# Designing a minibinder for pyridoxamine 5-phosphate oxidase

The target is pyridoxamine 5-phosphate oxidase from Actinomycetes: MPGPMSPAGRAAFLAASHVAILSVAGADGRPPLSSPVFYHYEPGGDLTFFTNTQGRKTRKAELIAAAGAVTVTVQTEDMPYKYVTIEGSVVSSGPATPDAMKKIAERYMPAEYADGFVQGEFAHPESAPVLYTVRPQRWFSSDLSEEPA

The starting minibinder: MIEINLEESYGFMRAMEEISELEIGEAVRIKANKETVFLIDIIKKLFSPLRRVVRKEGDFYIVERI

Folding the sequences together gives this model.
Amino acid sequence: MPGPMSPAGRAAFLAASHVAILSVAGADGRPPLSSPVFYHYEPGGDLTFFTNTQGRKTRKAELIAAAGAVTVTVQTEDMPYKYVTIEGSVVSSGPATPDAMKKIAERYMPAEYADGFVQGEFAHPESAPVLYTVRPQRWFSSDLSEEPA
Amino acid sequence: MIEINLEESYGFMRAMEEISELEIGEAVRIKANKETVFLIDIIKKLFSPLRRVVRKEGDFYIVERI
């Protein structure tokens, strides 16, 4: 029978490398905006992700600033199906550092490419990487596995 | 249609942000080569749940929000 994960289990699941969907409250009658993000998380800590608007205003950045809160969902794509969702407040946002960006990027791309990627983002004059820190406040999870071990 | 070249040093983040901002029916066109095509696979993984469908057209990849 499906059920919520243990606190340790859901934290470990969120700490593993998954495709994450960030959702933020919409404005002007539109539904929530959803966007994939690269993120980093360690159990007991906060979740971080970055964006790079390259000097442009984006709807995503504006909505995050207005709401001050987001949800982040990760899940498996194949059986056994599992998910973890956090609702969290954006406790900080500001210029990303190369080290913070690399810590995130290397979870999703080859290490050699991640180094060049980070260097390129910080060398480009129009680049404006922003690091967001999200403090988890509420957790939702389910393990829909049908079979015990 | 915006064209993005993944060989440029900031091309991947530009692609991520543009695809994120697509409205229904809009698309971006992405150029990749053998060294950068793995980024297309990442884009597919990240955006398919959000109805951004990737298709190949010759030497380019089209990412459309449906």
């Amino acid at each position: 029978m499906p059920g919520p994960m243990s606190p340790a289990g859901r934290a470990a699941f969120l700490a593993a490398s998954h495709v994450a969907i960030l959702s933020v409250a919409g404005a002007d009658g539109r539904p929530p905006l959803s966007s994939p993000v690269f993120y980093h998380y360690e159990p007991g800590g906060d979740l971080t992700f970055f964006t790079n608007t390259q000097g442009r205003k984006t709807r995503k950045a504006e909505l995050i600033a207005a709401a001050g809160a987001v949800t982040v969902t990760v899940q498996t794509e194949d059986m056994p199906y599992k998910y973890v969702t956090i609702e969290g407040s954006v406790v900080s946002s500001g210029p990303a550092t190369p080290d913070a960006m690399k810590k995130i990027a290397e979870r999703y791309m080859p290490a050699e490419y991640a180094d060049g990627f980070v260097q390129g983002e910080f060398a480009h004059p129009e680049s404006a990487p922003v690091l967001y820190t999200v403090r988890p406040q509420r957790w939702f999870s389910s393990d829909l596995s049908e079979e015990p071990a | 249609m915006i064209e993005i070249n993944l060989e440029e040093s900031y091309g991947f983040m530009r692609a991520m942000e543009e695809i994120s901002e697509l409205e229904i029916g809009e698309a971006v066109r992405i150029k990749a080569n053998k060294e950068t095509v793995f980024l297309i696979d990442i884009i597919k993984k990240l955006f398919s749940p959000l109805r951004r469908v990737v298709r190949k057209e010759g030497d380019f990849y089209i990412v459309e929000r449906i």

All structures and binding effects here are model predictions, so experiments might show something different.

## The binder's helices

Q: Does S20I/L50P improve binding, or is it a liability?

A: It's a major predicted liability. In the starting design, binder S20 hydrogen-bonds to target S35, while binder L50 rests against target I21 and S34 through P36. Isoleucine lacks the hydroxyl and proline constrains the loop, but with no reliable pose for this candidate, either explanation is a guess.

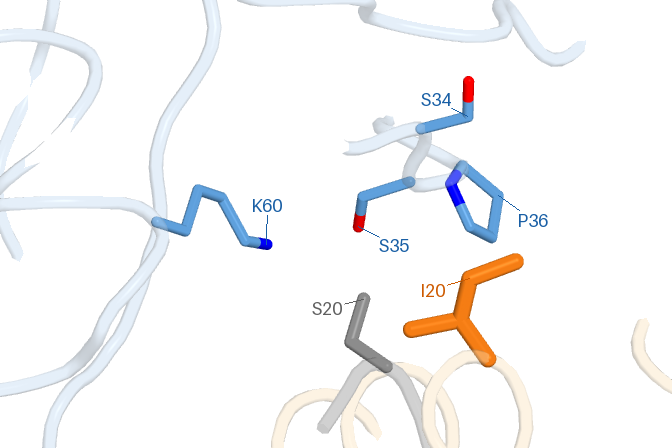
S20I near target S35 and P36, with the old side chain gray, the new one orange and target residues blue. Each close-up shows one of several predicted models, with close polar atoms joined by dashes; the text counts only contacts that most of the models share.

Q: What happens to binding when the binder carries I42L/L46T?

A: Predicted binding deteriorates sharply. Binder position 42 still touches target F38, but position 46 no longer does, and binder E21 loses its hydrogen bonds to the target backbone. The fit may be disturbed well beyond the replacements.

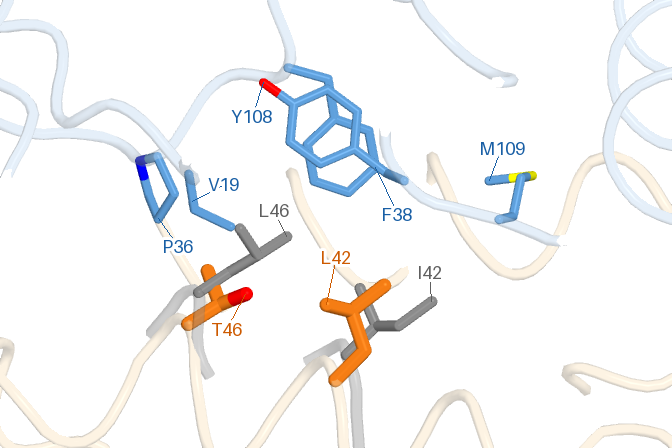
I42L/L46T beside target V19, P36 and F38.

Q: Should S20T/F38W go into the next round?

A: Yes; it boosts predicted binding and becomes the working design. Threonine keeps the hydrogen bond to target S35 while adding a methyl group. Binder W38 stays against target Y113, though it loses target P110. These contacts don't reveal which replacement helps.

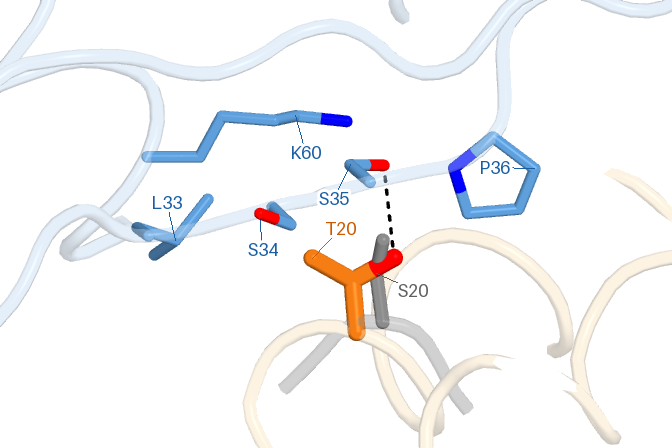
S20T beside target S34, S35 and P36.

## The loops flanking the first helix

Q: Is Y10G/G11H a neutral change?

A: No, it's predicted to be beneficial, and both replacements carry forward. Binder position 10 trades packing against target H124 for a backbone hydrogen bond to target Q54, while H11 only grazes the target. The backbones of binder F12 and M13 gain hydrogen bonds to target E121, suggesting that the altered loop lets the helix settle better.

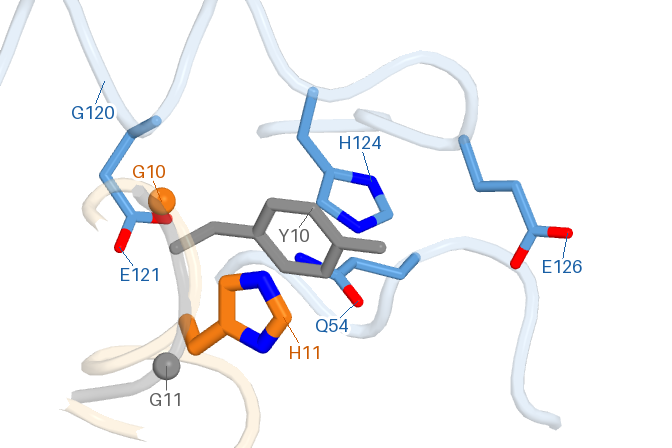
Y10G/G11H near target Q54, E121 and H124.

Q: Does H11T/E23Q bind more poorly or more strongly than the working design?

A: More poorly, the model predicts. Binder position 11 makes little contact either way. Binder E23, however, forms a salt bridge with target R30 that neutral glutamine cannot keep, a plausible source of the loss.

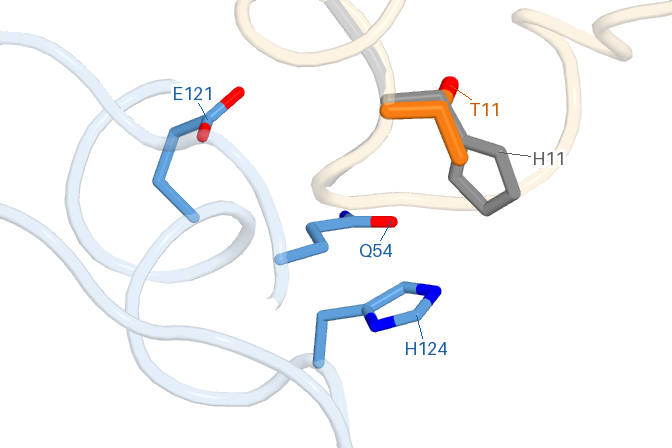
H11T near target Q54, E121 and H124.

## Polar contacts and the hydrophobic patch

Q: I need a binder at least as good as the working design. Does E17K/F47Y clear that bar?

A: No, it is predicted to fall far short. Binder E17 pairs with target K60, so lysine may turn attraction into repulsion. Tyrosine also adds a hydroxyl where binder F47 meets target P36. No dependable pose emerges to check either idea.

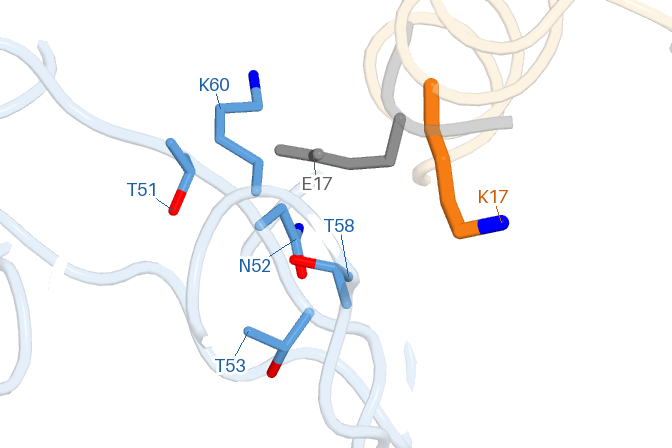
E17K near target T51, T53 and K60.

Q: Does T20L/L46E help binding, or hurt it?

A: It badly hurts predicted binding, and the candidate's placement is uncertain. Leucine cannot preserve the side-chain hydrogen bond to target S35, and glutamate would bring a charge against nonpolar target V19, P36 and F38.

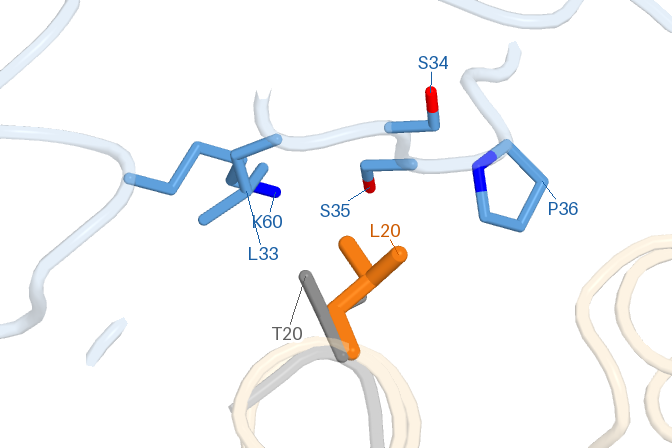
T20L, laid onto the earlier design's pose, near target S35 and P36.

Q: What happens to binding with M13N/E23V?

A: It is expected to weaken greatly. Binder M13 nestles against target F50 and F117, aromatic rings that probably suit a short, polar asparagine poorly. Valine also removes the charge that pairs with target R30. The model settles on no convincing pose.

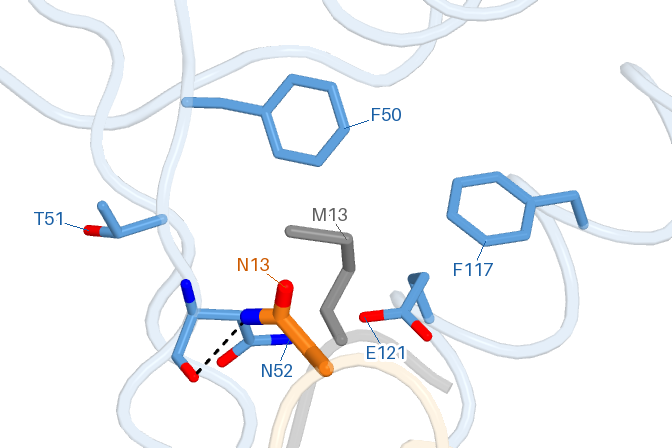
M13N near target F50, F117 and E121.

Q: Should F12L/L46M be carried forward?

A: Yes; predicted binding improves, making this the working design. Binder L12 retains phenylalanine's contacts with target F38 and F117, while flexible M46 adds target V37 to its neighbors. Binder M13 and M16 now reach target F38 too, suggesting a snugger fit around that ring.

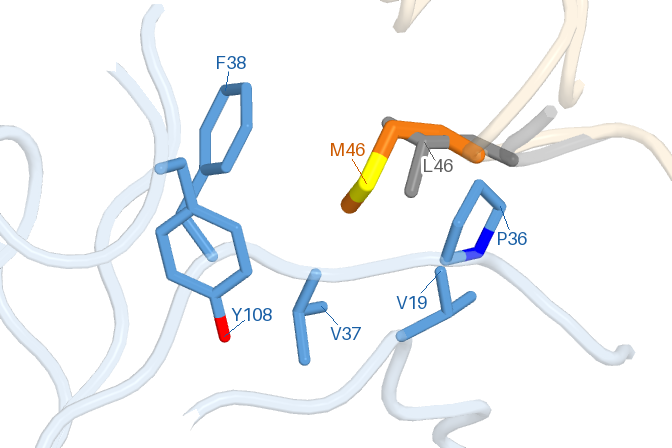
L46M beside target V19, P36, V37 and F38.

Q: Is M46N/S48A neutral as far as binding goes?

A: Yes, it's about neutral in the model, so the working design stays. Binder N46 keeps only target P36 among methionine's partners, and binder position 48 has no lasting contact before or after. Broad hydrophobic packing at position 46 seems dispensable here.

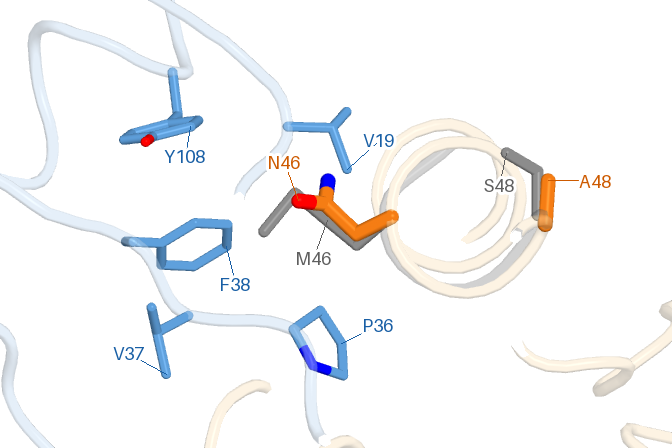
M46N/S48A near target V19, P36 and F38.

## Along the first helix

Q: How would you expect L12I/E17L to compare with the working design?

A: It is predicted to bind far more poorly. Binder I12 keeps target F117 but loses target F38, perhaps because isoleucine branches closer to the backbone. Binder L17 finds target Q54, R56 and T58 but gives up the salt bridge to target K60.

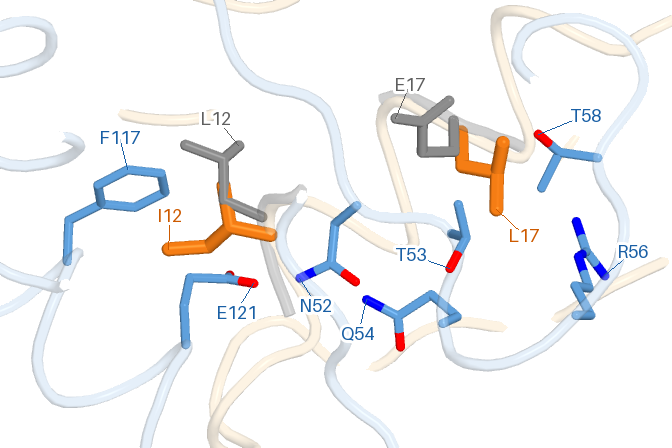
L12I/E17L near target Q54, R56, T58 and F117.

Q: Does L12Y/T20R at least match the working design?

A: No, its predicted binding is far weaker, with no trustworthy pose. Arginine may be too large for the spot where binder T20 bonds to target S35. Since phenylalanine fits at binder position 12, any trouble from tyrosine might lie in bringing a hydroxyl near target F38 and F117.

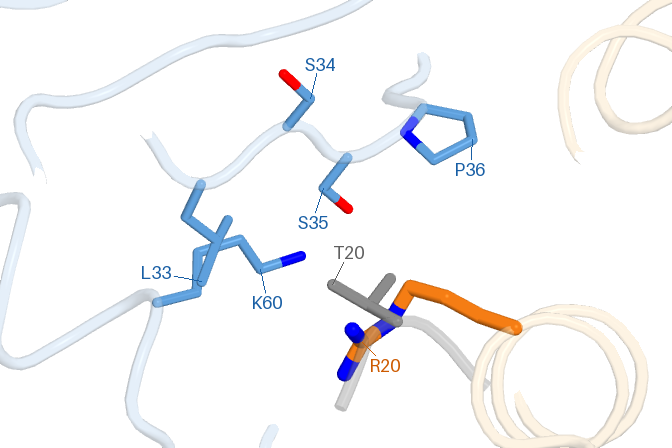
T20R near target S35, P36 and K60.

Q: Is R14P/F47I an improvement or a liability?

A: It's a severe liability in the model. Binder R14 leans on target Q54 and R56; proline removes a like-charge pairing with R56 but may distort the helix. Isoleucine takes away the ring lying against target P36. The pose is too uncertain to say more.

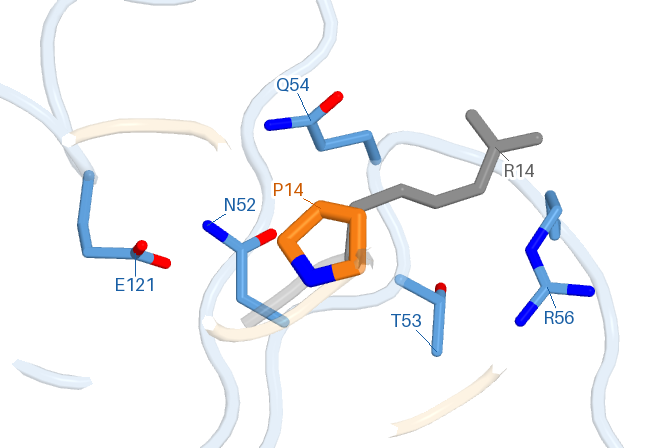
R14P near target Q54 and R56.

Q: How does binding respond to R14T/E17W?

A: Predicted binding drops steeply. Binder T14 only brushes the target loop that arginine rests on. Binder W17 lies against target T53, T58, R59 and K60 but cannot form the salt bridge, and binder T20 loses its hydrogen bond to target S35. Bulk seems a poor substitute for these polar contacts.

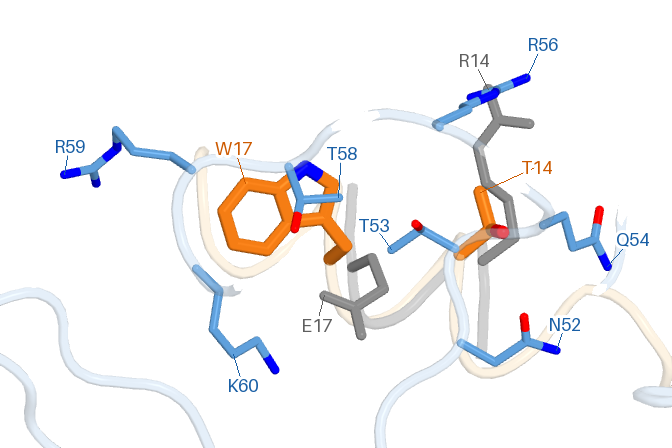
R14T/E17W beside target T53, R56, R59 and K60.

Q: Should E17R/E23Q go into the next round?

A: No; it strongly undermines predicted binding. The salt bridges to target K60 and R30 both disappear, as do the backbone hydrogen bonds from binder L12 and M13 to target E121. Arginine's positive charge is probably unwelcome near target K60.

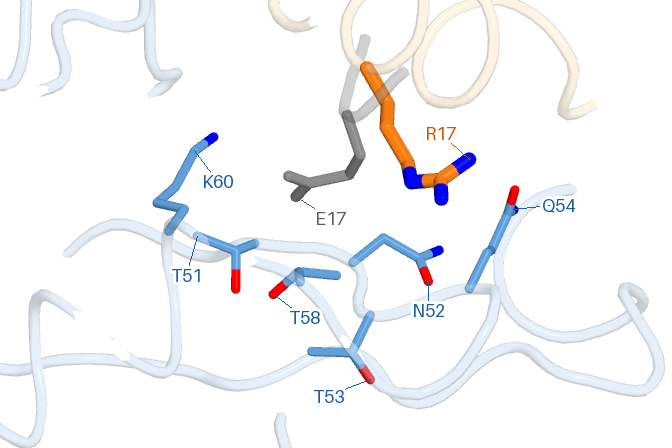
E17R near target Q54, T58 and K60.

Q: Is L12H/E23S a neutral change?

A: No, it's predicted to be highly detrimental. Binder H12, more polar than leucine, loses target F38, as does binder M13. Serine cannot keep the salt bridge to target R30. A new backbone hydrogen bond between binder G10 and target G120 apparently fails to compensate.

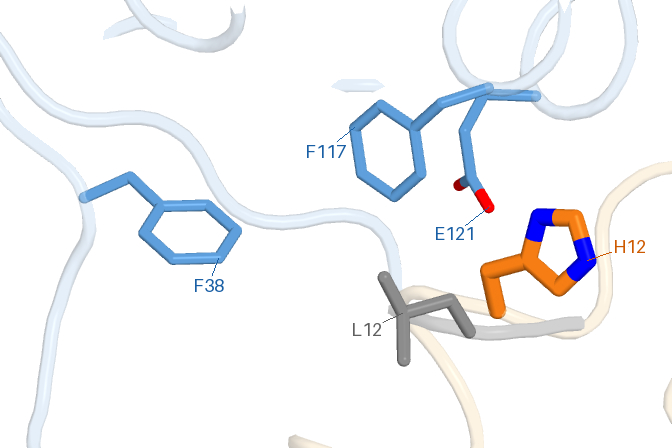
L12H near target F38, F117 and E121.

Q: Would you expect E17G/E21W to bind more strongly or more poorly than the working design?

A: Much more poorly, by prediction. Binder G17 loses the salt bridge to target K60 and may loosen the helix. Binder W21 touches target L33 and R59 but forfeits glutamate's hydrogen bonds to the backbone of target R59 and K60.

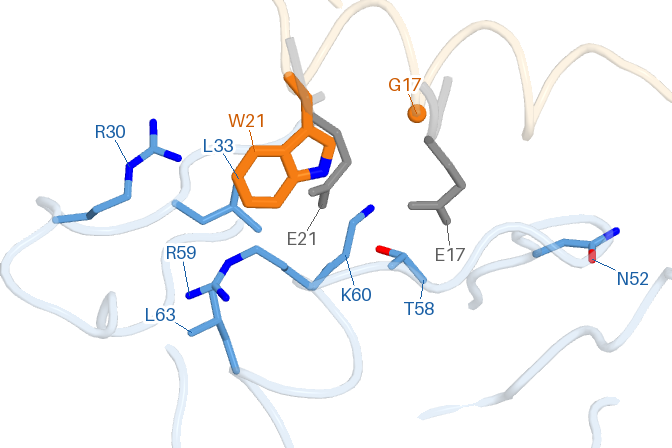
E17G/E21W near target L33, R59 and K60.

Q: Does E17Q/I42T clear the bar set by the working design?

A: No, predicted binding falls far short. Binder Q17 has roughly glutamate's shape without its charge, and touches target T58 instead of pairing with K60. Binder T42, smaller and more polar than isoleucine, scarcely reaches target F38. Either loss could matter.

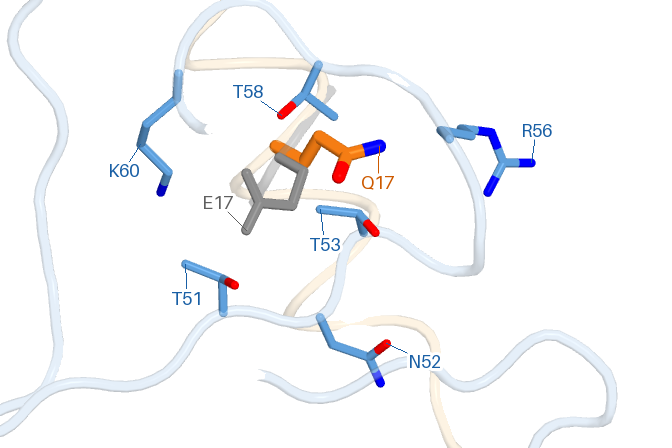
E17Q near target T53, T58 and K60.

## What this target wants from a binder

The best design overall carries Y10G/G11H/F12L/S20T/F38W/L46M and is predicted to bind far better than the start, with a confidently modelled interface.

Its sequence: MIEINLEESGHLMRAMEEITELEIGEAVRIKANKETVWLIDIIKKMFSPLRRVVRKEGDFYIVERI

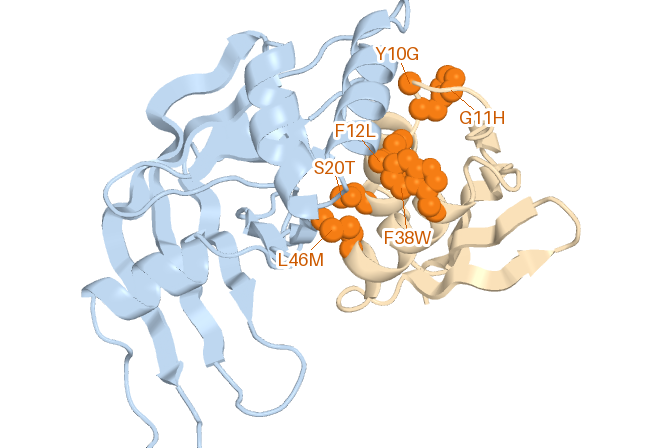
The final complex, with the target pale blue, the binder pale orange and side chains that differ from the start as orange spheres.

Because every candidate pairs two replacements, preferences at single positions are inferences. The predictions favor glutamates at binder positions 17, 21 and 23, facing target K60, the R59/K60 backbone and R30, respectively. Binder position 20 suits a small hydroxyl-bearing residue that can bond to target S35.

They also favor hydrophobic side chains around target F38, F50 and F117, supplied by binder L12, M13, M16 and I42. Binder W38 covers target Y113, binder F47 and L50 meet target P36, and the binder's G10/H11 loop accompanies backbone hydrogen bonds to target Q54 and E121. Binder position 46 has some latitude, with methionine and asparagine faring similarly.

The predictions argue against removing or reversing those negative charges, putting large side chains at binder position 20, placing polar ones at 12, 13 or 42, and introducing proline at 14 or 50.